Minibinder design against a bacterial HNH nuclease domain-containing protein

A leucine on a helix near the target's N-terminus stood out at this site, with side chains from different binder helices gathered around it. The target was a bacterial HNH nuclease domain-containing protein, possibly just one domain of it, and the binder was a helical miniprotein of 77 residues. Nothing was measured: the structures were modelled, and every effect on binding was judged by computation from the modelled interface.

Target sequence: MVRYGSPQTVLPRLGQGSFRVMVTDAYQRRCAVTQERTLPALEASHIKPYSDNGPHKIENGILLRSDIHRLFDNGYVTITTDLTFEVSNRIKEEFENGRDYYALNGRRILVPRNSIFRPSPEFITWHNENKYLG

Starting binder: DKEKGKALLKMLKRHLEKKEKEGKDPKDLLYLFYYVIQPFKGEKKSKKIVEKLEKMPPDDIFKIMKEAAKKYEKKLQ

A model of the two together, with the target as the first chain:
């Protein structure tokens, strides 16, 4: 296998579909923040993005409603190492809106029942330090 | 570690059963399968096994994954 463009993942072309299966299963088919169960509205999100060498592992995954997933990837929301949801003040400052998202601020997230699949502090810390806008 | 292996194996078995009943392609389980076999075969061999499976017909993939799941379940006991 050619090595350049080969990040930390062993099987990049196979990982995307399986990542969704594993993360969706681990999170009981529910959004970690809102507990939304309408599966087509949910996405398996990398905590540390694949483009930043985040692996296709359950511990680097969280199941999120699509709008929350987009905010997470853009740093307008995050999770903490205490497993709570946090919303950036930047939403209000930049868009003069966000009431529905701020209502979710501070909630404990739903995590996998099996503690070995919980989000890893390493990936959470990466997101807090490198993506989250504060 | 044995507990992580057991959890991943249980997940694989559940999804294999569901996909086979629904007549769905098992290929989106290949990376999960990789994580199930990797502790026993190592990264290099596990990658080669999964790459070969990817190219097989779905019925052959199901057969091989189910046989492997039985084998590794015994080893995890």
């Amino acid at each position: 296998m050619v090595r350049y463009g080969s990040p930390q993942t062993v099987l990049p072309r196979l990982g995307q579909g399986s990542f969704r299966v594993m993360v969706t299963d681990a999170y009981q088919r529910r959004c970690a923040v809102t507990q939304e169960r309408t599966l087509p509205a949910l996405e398996a999100s990398h905590i540390k993005p694949y483009s930043d060498n985040g692996p296709h592992k359950i511990e680097n995954g969280i199941l999120l409603r699509s709008d929350i997933h987009r905010l997470f990837d853009n740093g307008y929301v995050t999770i903490t190492t205490d497993l709570t949801f946090e919303v950036s003040n930047r939403i209000k400052e930049e868009f003069e809106n966000g009431r529905d998202y701020y209502a979710l601020n501070g909630r404990r997230i739903l995590v996998p029942r099996n503690s070995i699949f919980r989000p890893s502090p390493e990936f959470i810390t990466w997101h807090n330090e490198n993506k989250y806008l504060g | 570690d044995k507990e992580k292996g057991k959890a991943l194996l249980k997940m694989l078995k559940r999804h294999l059963e569901k996909k086979e009943k629904e007549g769905k392609d098992p290929k989106d389980l290949l990376y999960l399968f990789y994580y199930v076999i990797q502790p026993f075969k190592g990264e290099k061999k596990s990658k080669k096994i999964v790459e070969k499976l990817e190219k097989m017909p779905p019925d052959d993939i199901f057969k091989i994954m189910k046989e492997a799941a039985k084998k590794y379940e015994k080893k995890l006991q």

That leucine was target L14. At the start, binder helices 2 and 3 covered it and target L11, while helix 2 also reached target S18, M22 and H56. Binder helix 1 ran from target E59 and F117 to D25. Each design was built on and compared with the reference, the best design so far. Mutations always refer to the binder.

K4E/Y31W/E51G was predicted to impair binding severely, and the binder could not be placed reliably. K4 on helix 1 had formed a salt bridge with target E59, which a glutamate would probably repel. Y31 on helix 2 had lain against target L11, L14 and G15, where tryptophan may have been too bulky. E51 on helix 3 had no consistent contact.

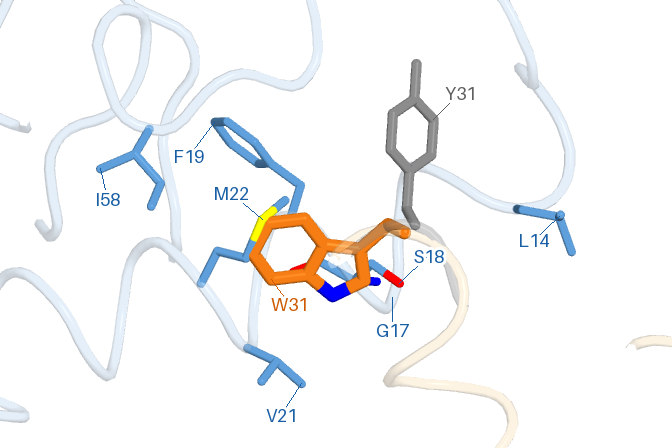
Y31W laid onto the earlier pose near target L14, S18 and M22, with the old side chain gray, the new one orange and target residues blue. The close-ups each come from a single predicted structure, whose polar contacts are dashed; the description keeps to bonds found in a majority of the models.

M11R/Y34I/Y35W was computed to be highly unfavorable, also leaving the binder's position uncertain. M11 on helix 1 had nestled among target M22, D25 and I58, a largely greasy spot that might not accept arginine's charge. On helix 2, Y34 had touched target L11, and Y35 had met target M22 and K57 while hydrogen bonding to the H56 backbone.

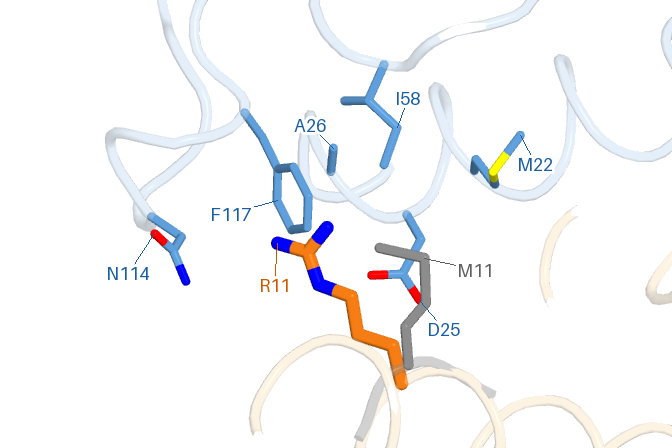
M11R overlaid on the earlier pose, with target M22, D25 and I58.

M11V/D28F/Y35I was a much poorer predicted binder. V11 touched target F117 in place of methionine's partners, and I35 only grazed target H56, suggesting that both branched side chains were too short. F28 on helix 2 kept the backbone hydrogen bond to target S18 but lost V21.

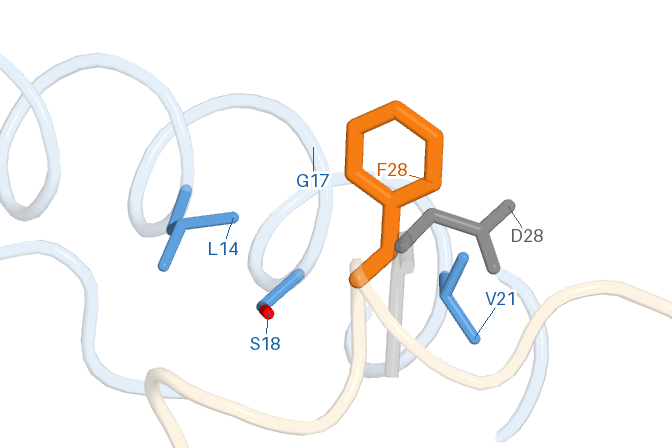
D28F beside target G17, S18 and V21.

K4L/L30I was predicted to be harmful. Leucine at position 4 still leaned on target I116 but could not pair with E59. On helix 2, L30 had rested against target L14, which I30 only brushed. Either the lost charge or the looser fit could have been responsible.

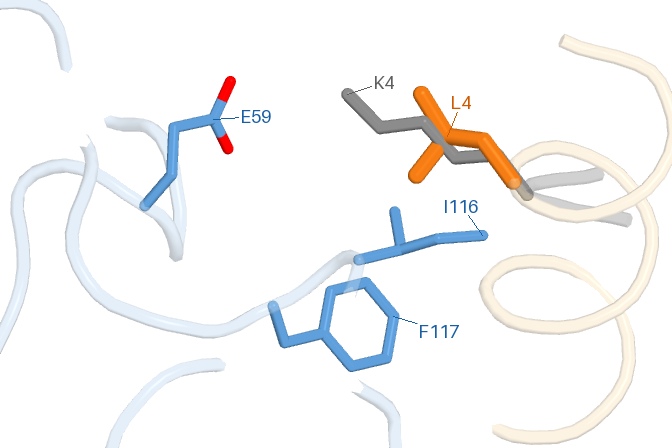
K4L with target E59, I116 and F117.

L29G/E51Q was computed to be unfavorable. L29 on helix 2 had only skimmed target S18 and V21, and neither residue at 51 made a lasting contact. Elsewhere, however, binder H15 lost its hydrogen bond to target D25, and Y35 left target K57. A flexible glycine may have loosened the helix.

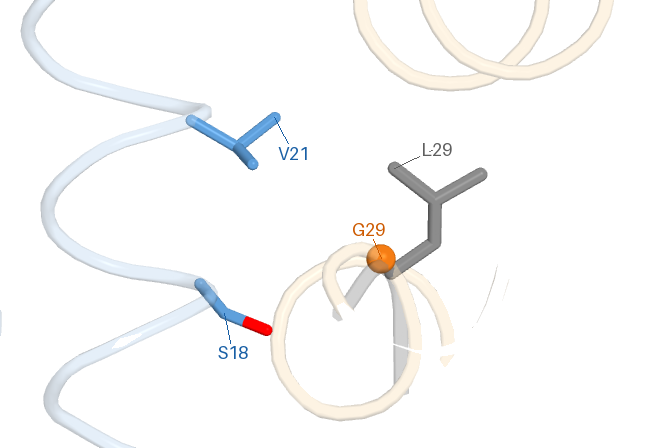
L29G near target S18 and V21.

L29Q/Y34E/Y35E was predicted to be very damaging, and no dependable binding mode emerged. The tyrosines had covered target L11 and M22. Replacing them with carboxylates probably put charge against nonpolar surface, where shedding water is costly.

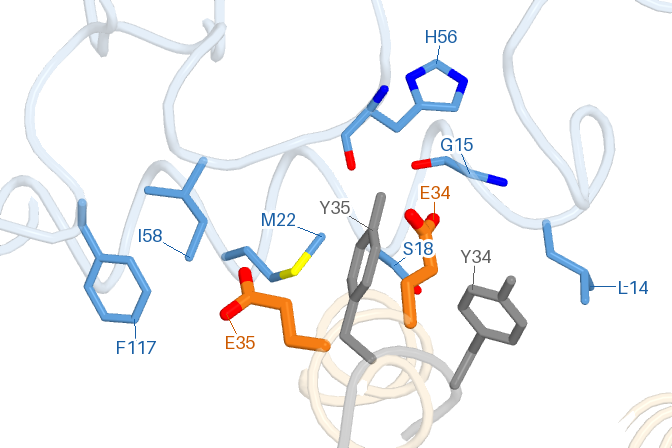
Y35E and Y34E superimposed on the earlier pose, with target L14, M22 and H56.

R14L/L30A/E54L was a poorer predicted binder. Binder R14 on helix 1 gave up its salt bridge with target D25, and A30 made a backbone hydrogen bond to target S18 but no longer reached L14. On helix 3, L54 added target L11 to its L14 contact, while binder K47 lost L11. The new hydrophobic contact apparently did not cover the losses.

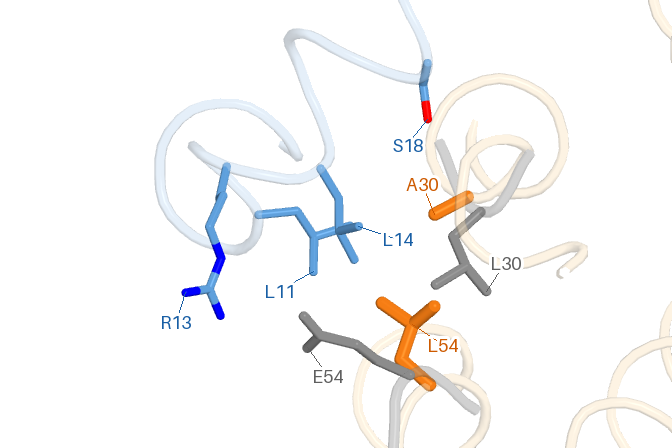
E54L and L30A around target L11, L14 and S18.

Y35M/K47Q/I64T was predicted to improve binding greatly and became the reference. Q47 on helix 3 kept lysine's contact with target L11 and added a hydrogen bond to the backbone of target P7, an interaction well suited to a neutral amide. M35 held target M22 but gave up H56 and K57, and position 64 on helix 4 stayed clear of the target. Binder V50 also gained target L14, and L32 made a backbone hydrogen bond to target S18. Helix 3 may have seated better, though no single mutation could be credited.

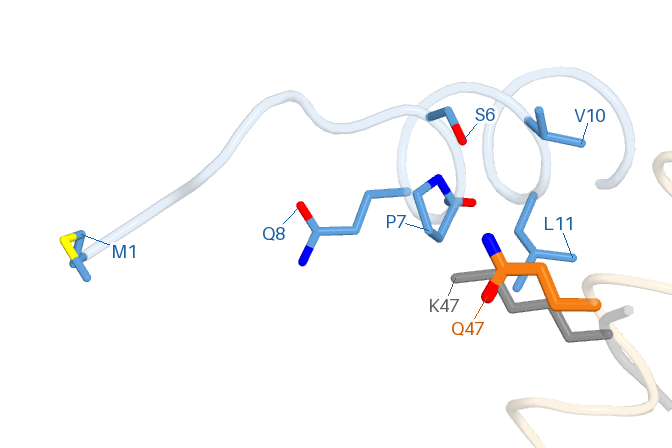
K47Q with target P7, V10 and L11.

D1S/E54D/M65L was computed to be favorable and was carried forward. E54 had by now formed a salt bridge with target R13, which the shorter aspartate kept while losing touch with target L14. Positions 1 and 65 had no regular target partner, and binder D28 lost a backbone hydrogen bond to target S18. The contacts did not explain the gain.

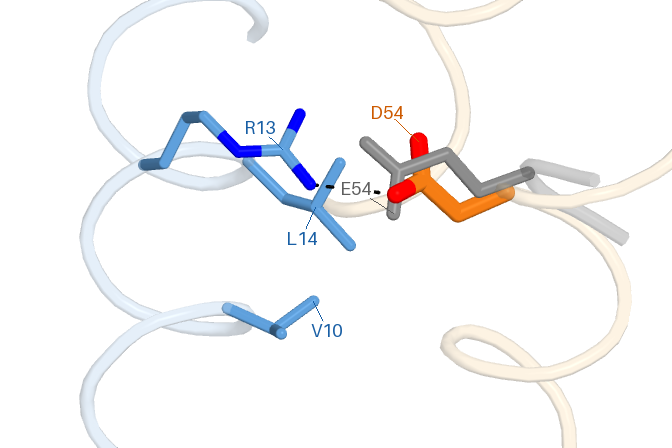
E54D next to target V10, R13 and L14.

M35Y/E51I was a better predicted binder and took over as the reference. The restored tyrosine regained target K57 and the hydrogen bond to the H56 backbone, which methionine's side chain could not donate. E51 had come to lie against target P7 and V10, and isoleucine extended this to L11, plausibly a better match for that nonpolar patch. Binder D54 settled against target V10 and L14, while Y31 and Y34 left target L11.

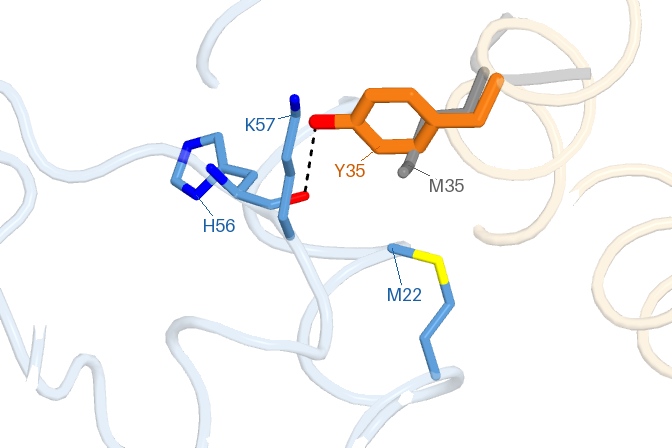
M35Y with target M22, H56 and K57.

L8N/I51E was predicted to be strongly harmful. L8 on helix 1 had lain against target F117, a ring that the polar asparagine hardly reached. E51 kept target V10 but lost P7 and L11, and binder Y35 and V50 slipped off target M22 and L14, respectively. Hydrophobic cover thus thinned at both ends of the site.

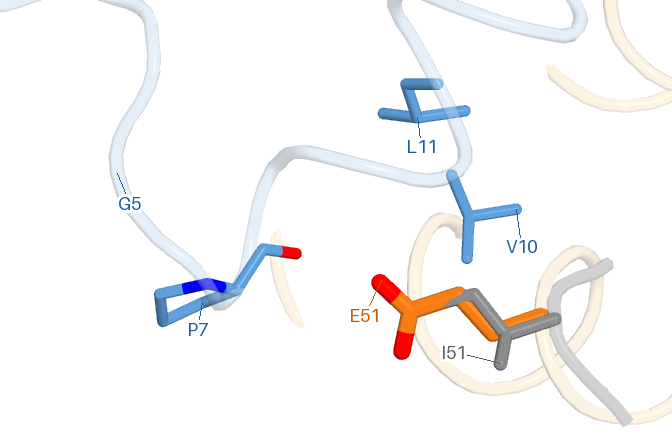
I51E facing target P7, V10 and L11.

K4E/V50I was computed to be very unfavorable, with no trustworthy placement of the binder. Although K4 had sat near the like-charged target K57, it had also paired with target E59, and reversing its charge again probably turned that attraction into repulsion. The larger isoleucine may also have crowded target L14, where V50 had rested.

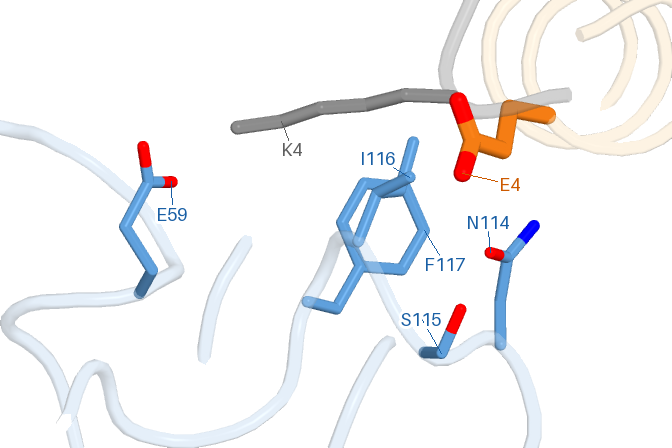
K4E laid onto the earlier pose, with target E59, I116 and F117.

L29S/L32M/D54R was predicted to impair binding. R54 lost all of aspartate's contacts, as might be expected of a positive charge facing target R13. M32 on helix 2 spread from target M22 to V21 and D25 but lost the backbone hydrogen bond to S18, and S29 made no contact. The binder shifted, and its H15 came away from target V21 and D25, perhaps displaced by the longer methionine.

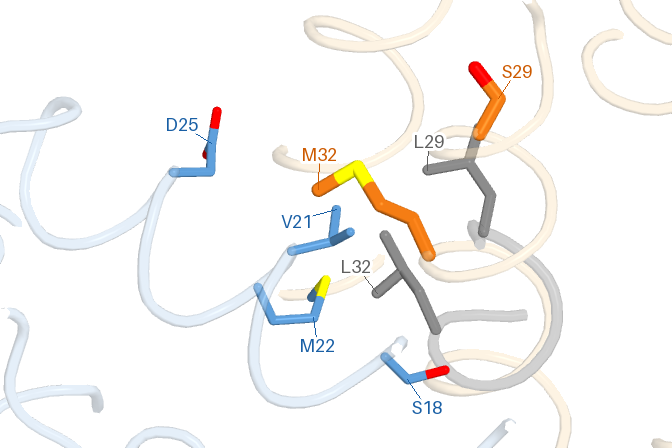
L32M and L29S near target S18, V21, M22 and D25.

L29A/Q47Y/V50F was a far poorer predicted binder. Y47 reached target L14 as well as L11, F50 stayed on target L14, and A29 lost its faint contacts. The binder moved, pulling M11 from target I58, H15 from target V21 and D28 from target G17. The large rings on helix 3 may have levered the other helices out of place.

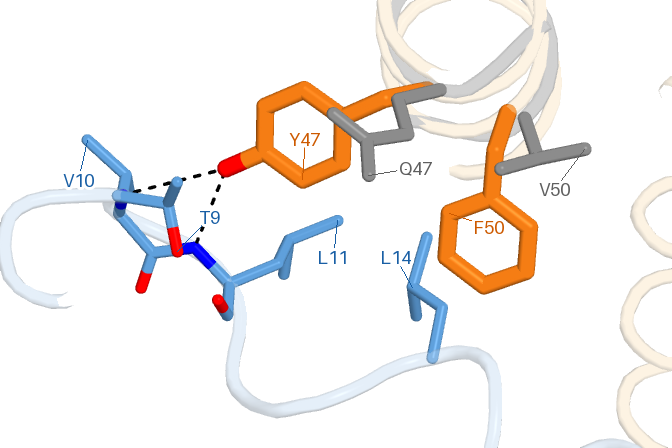
Q47Y and V50F by target L11 and L14, with the old binder laid onto the new pose.

L32V/Y35H/D54N was predicted to be highly damaging. V32 still touched target M22 but lost the backbone hydrogen bond to S18. H35 kept target M22 and the bond to the H56 backbone, yet lost the packing against H56 and K57. Neutral N54 stayed on target V10 and L14 without the R13 salt bridge, and binder V50 left target L14. Similar shapes apparently could not replace tyrosine's reach or aspartate's charge.

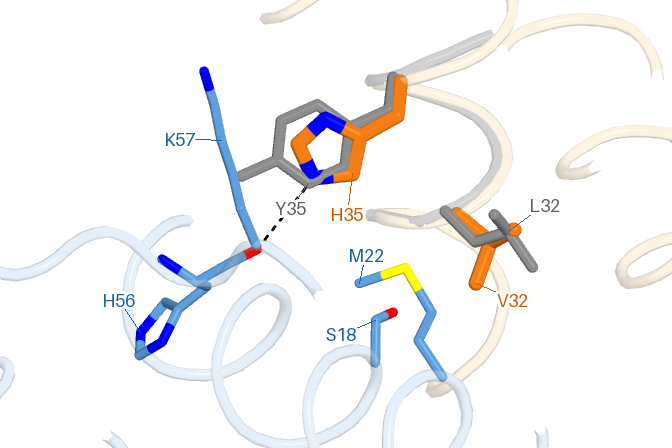
Y35H and L32V with target S18, M22, H56 and K57.

L8K/L30Y/Y35V was computed to be deeply unfavorable, and the complex could not be modelled with confidence. Lysine brought charge to the leucine's place beside target F117, tyrosine added bulk by target L14, and valine was probably too short to span target M22 and H56. Any of these could have contributed.

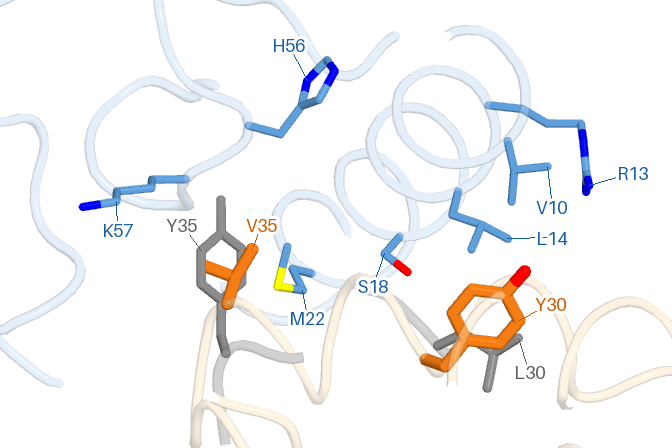
Y35V and L30Y overlaid on the earlier pose, with target L14, M22 and H56.

Y31F/I51K was predicted to impair binding sharply. F31 kept tyrosine's contacts with target L14, G15 and S18 and added H56, so the missing hydroxyl had no obvious cost. K51 held only target L11, losing P7 and V10, and binder V50 lost target L14. This pointed to charge on the nonpolar patch as the likelier cause, although the mutations were not tested separately.

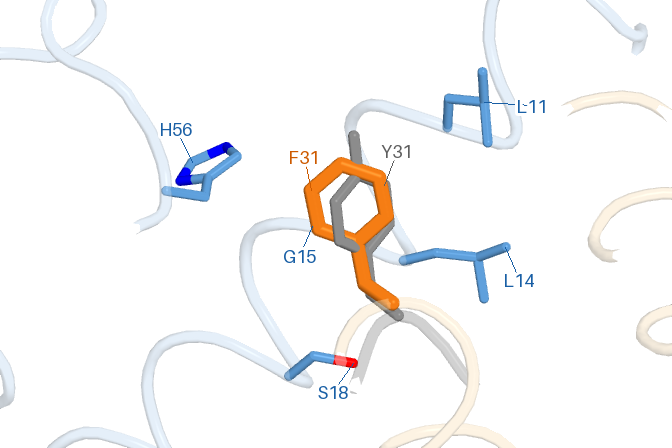
Y31F among target L14, G15, S18 and H56.

L29F/L32A/I51E was a much poorer predicted binder. F29 merely brushed target V21, while the small A32 nearly lost target M22 and dropped its hydrogen bond to S18. E51 again retained only target V10. Binder Y31 and Y34 returned to target L11, but this seemingly did not compensate, and Y31 also lost its backbone bond to target S18.

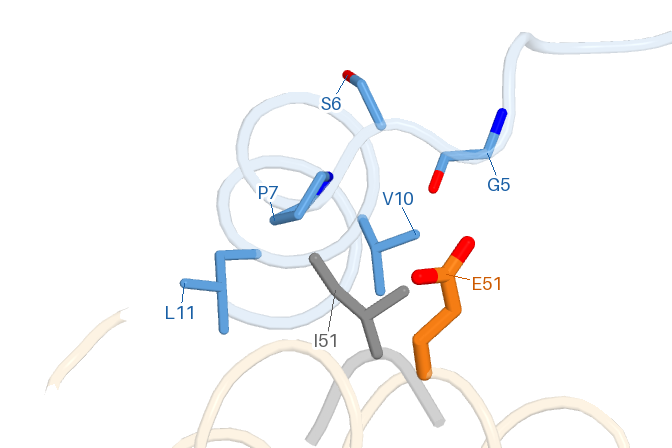
I51E near target G5, P7, V10 and L11.

L32V/D54Y was predicted to be very harmful. V32 again touched target M22 without the S18 hydrogen bond. Y54 lay against target V10 and L14 but could not form a salt bridge with R13, and binder M11 and V50 lost target I58 and L14, respectively. An aromatic ring seemed a poor trade for the charge pair, though valine may have shared the blame.

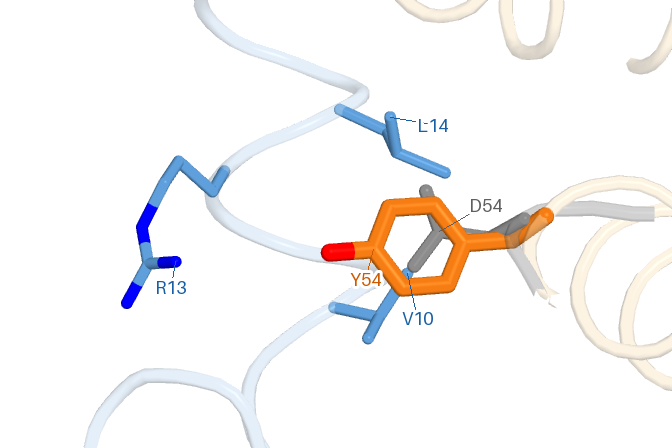
D54Y with target V10, R13 and L14.

The best design overall was the one reached with M35Y/E51I, which differed from the start by D1S/K47Q/E51I/E54D/I64T/M65L. It was a far better predicted binder than the start, with a confidently modelled interface.

Final binder: SKEKGKALLKMLKRHLEKKEKEGKDPKDLLYLFYYVIQPFKGEKKSQKIVIKLDKMPPDDIFKTLKEAAKKYEKKLQ

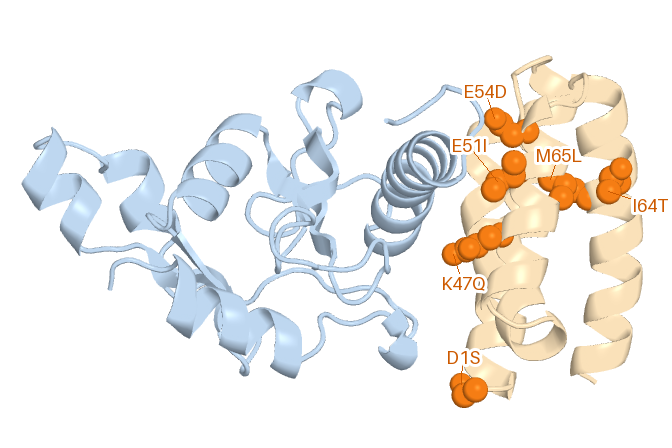
The final complex, with the target pale blue, the binder pale orange and side chains that differ from the start as orange spheres.

Mutations always came in groups, so preferences at single positions remained inferences. The predictions favored a hydrophobic center of moderately sized side chains: binder I51 on target P7, V10 and L11, binder L30 and V50 with the ring of Y31 around target L14, binder M11 and L32 on target M22, and binder L8 on target F117. At position 35, tyrosine bridged target M22 and the H56 backbone, although methionine also appeared in improved designs. Neutral Q47 suited the edge beside target L11.

Around that center, the predictions favored complementary polar partners: binder K4 for target E59, binder R14 and H15 for target D25, an acid at 54 for target R13, and backbone hydrogen bonds from helix 2 to target S18. They disfavored designs that removed or reversed those charges, put polar or charged groups at 8 or 11, returned charge to 51, or used small or β-branched residues at 32 or 35. Large rings at 47 and 50 and replacements of L29 also appeared only in poorer predicted binders.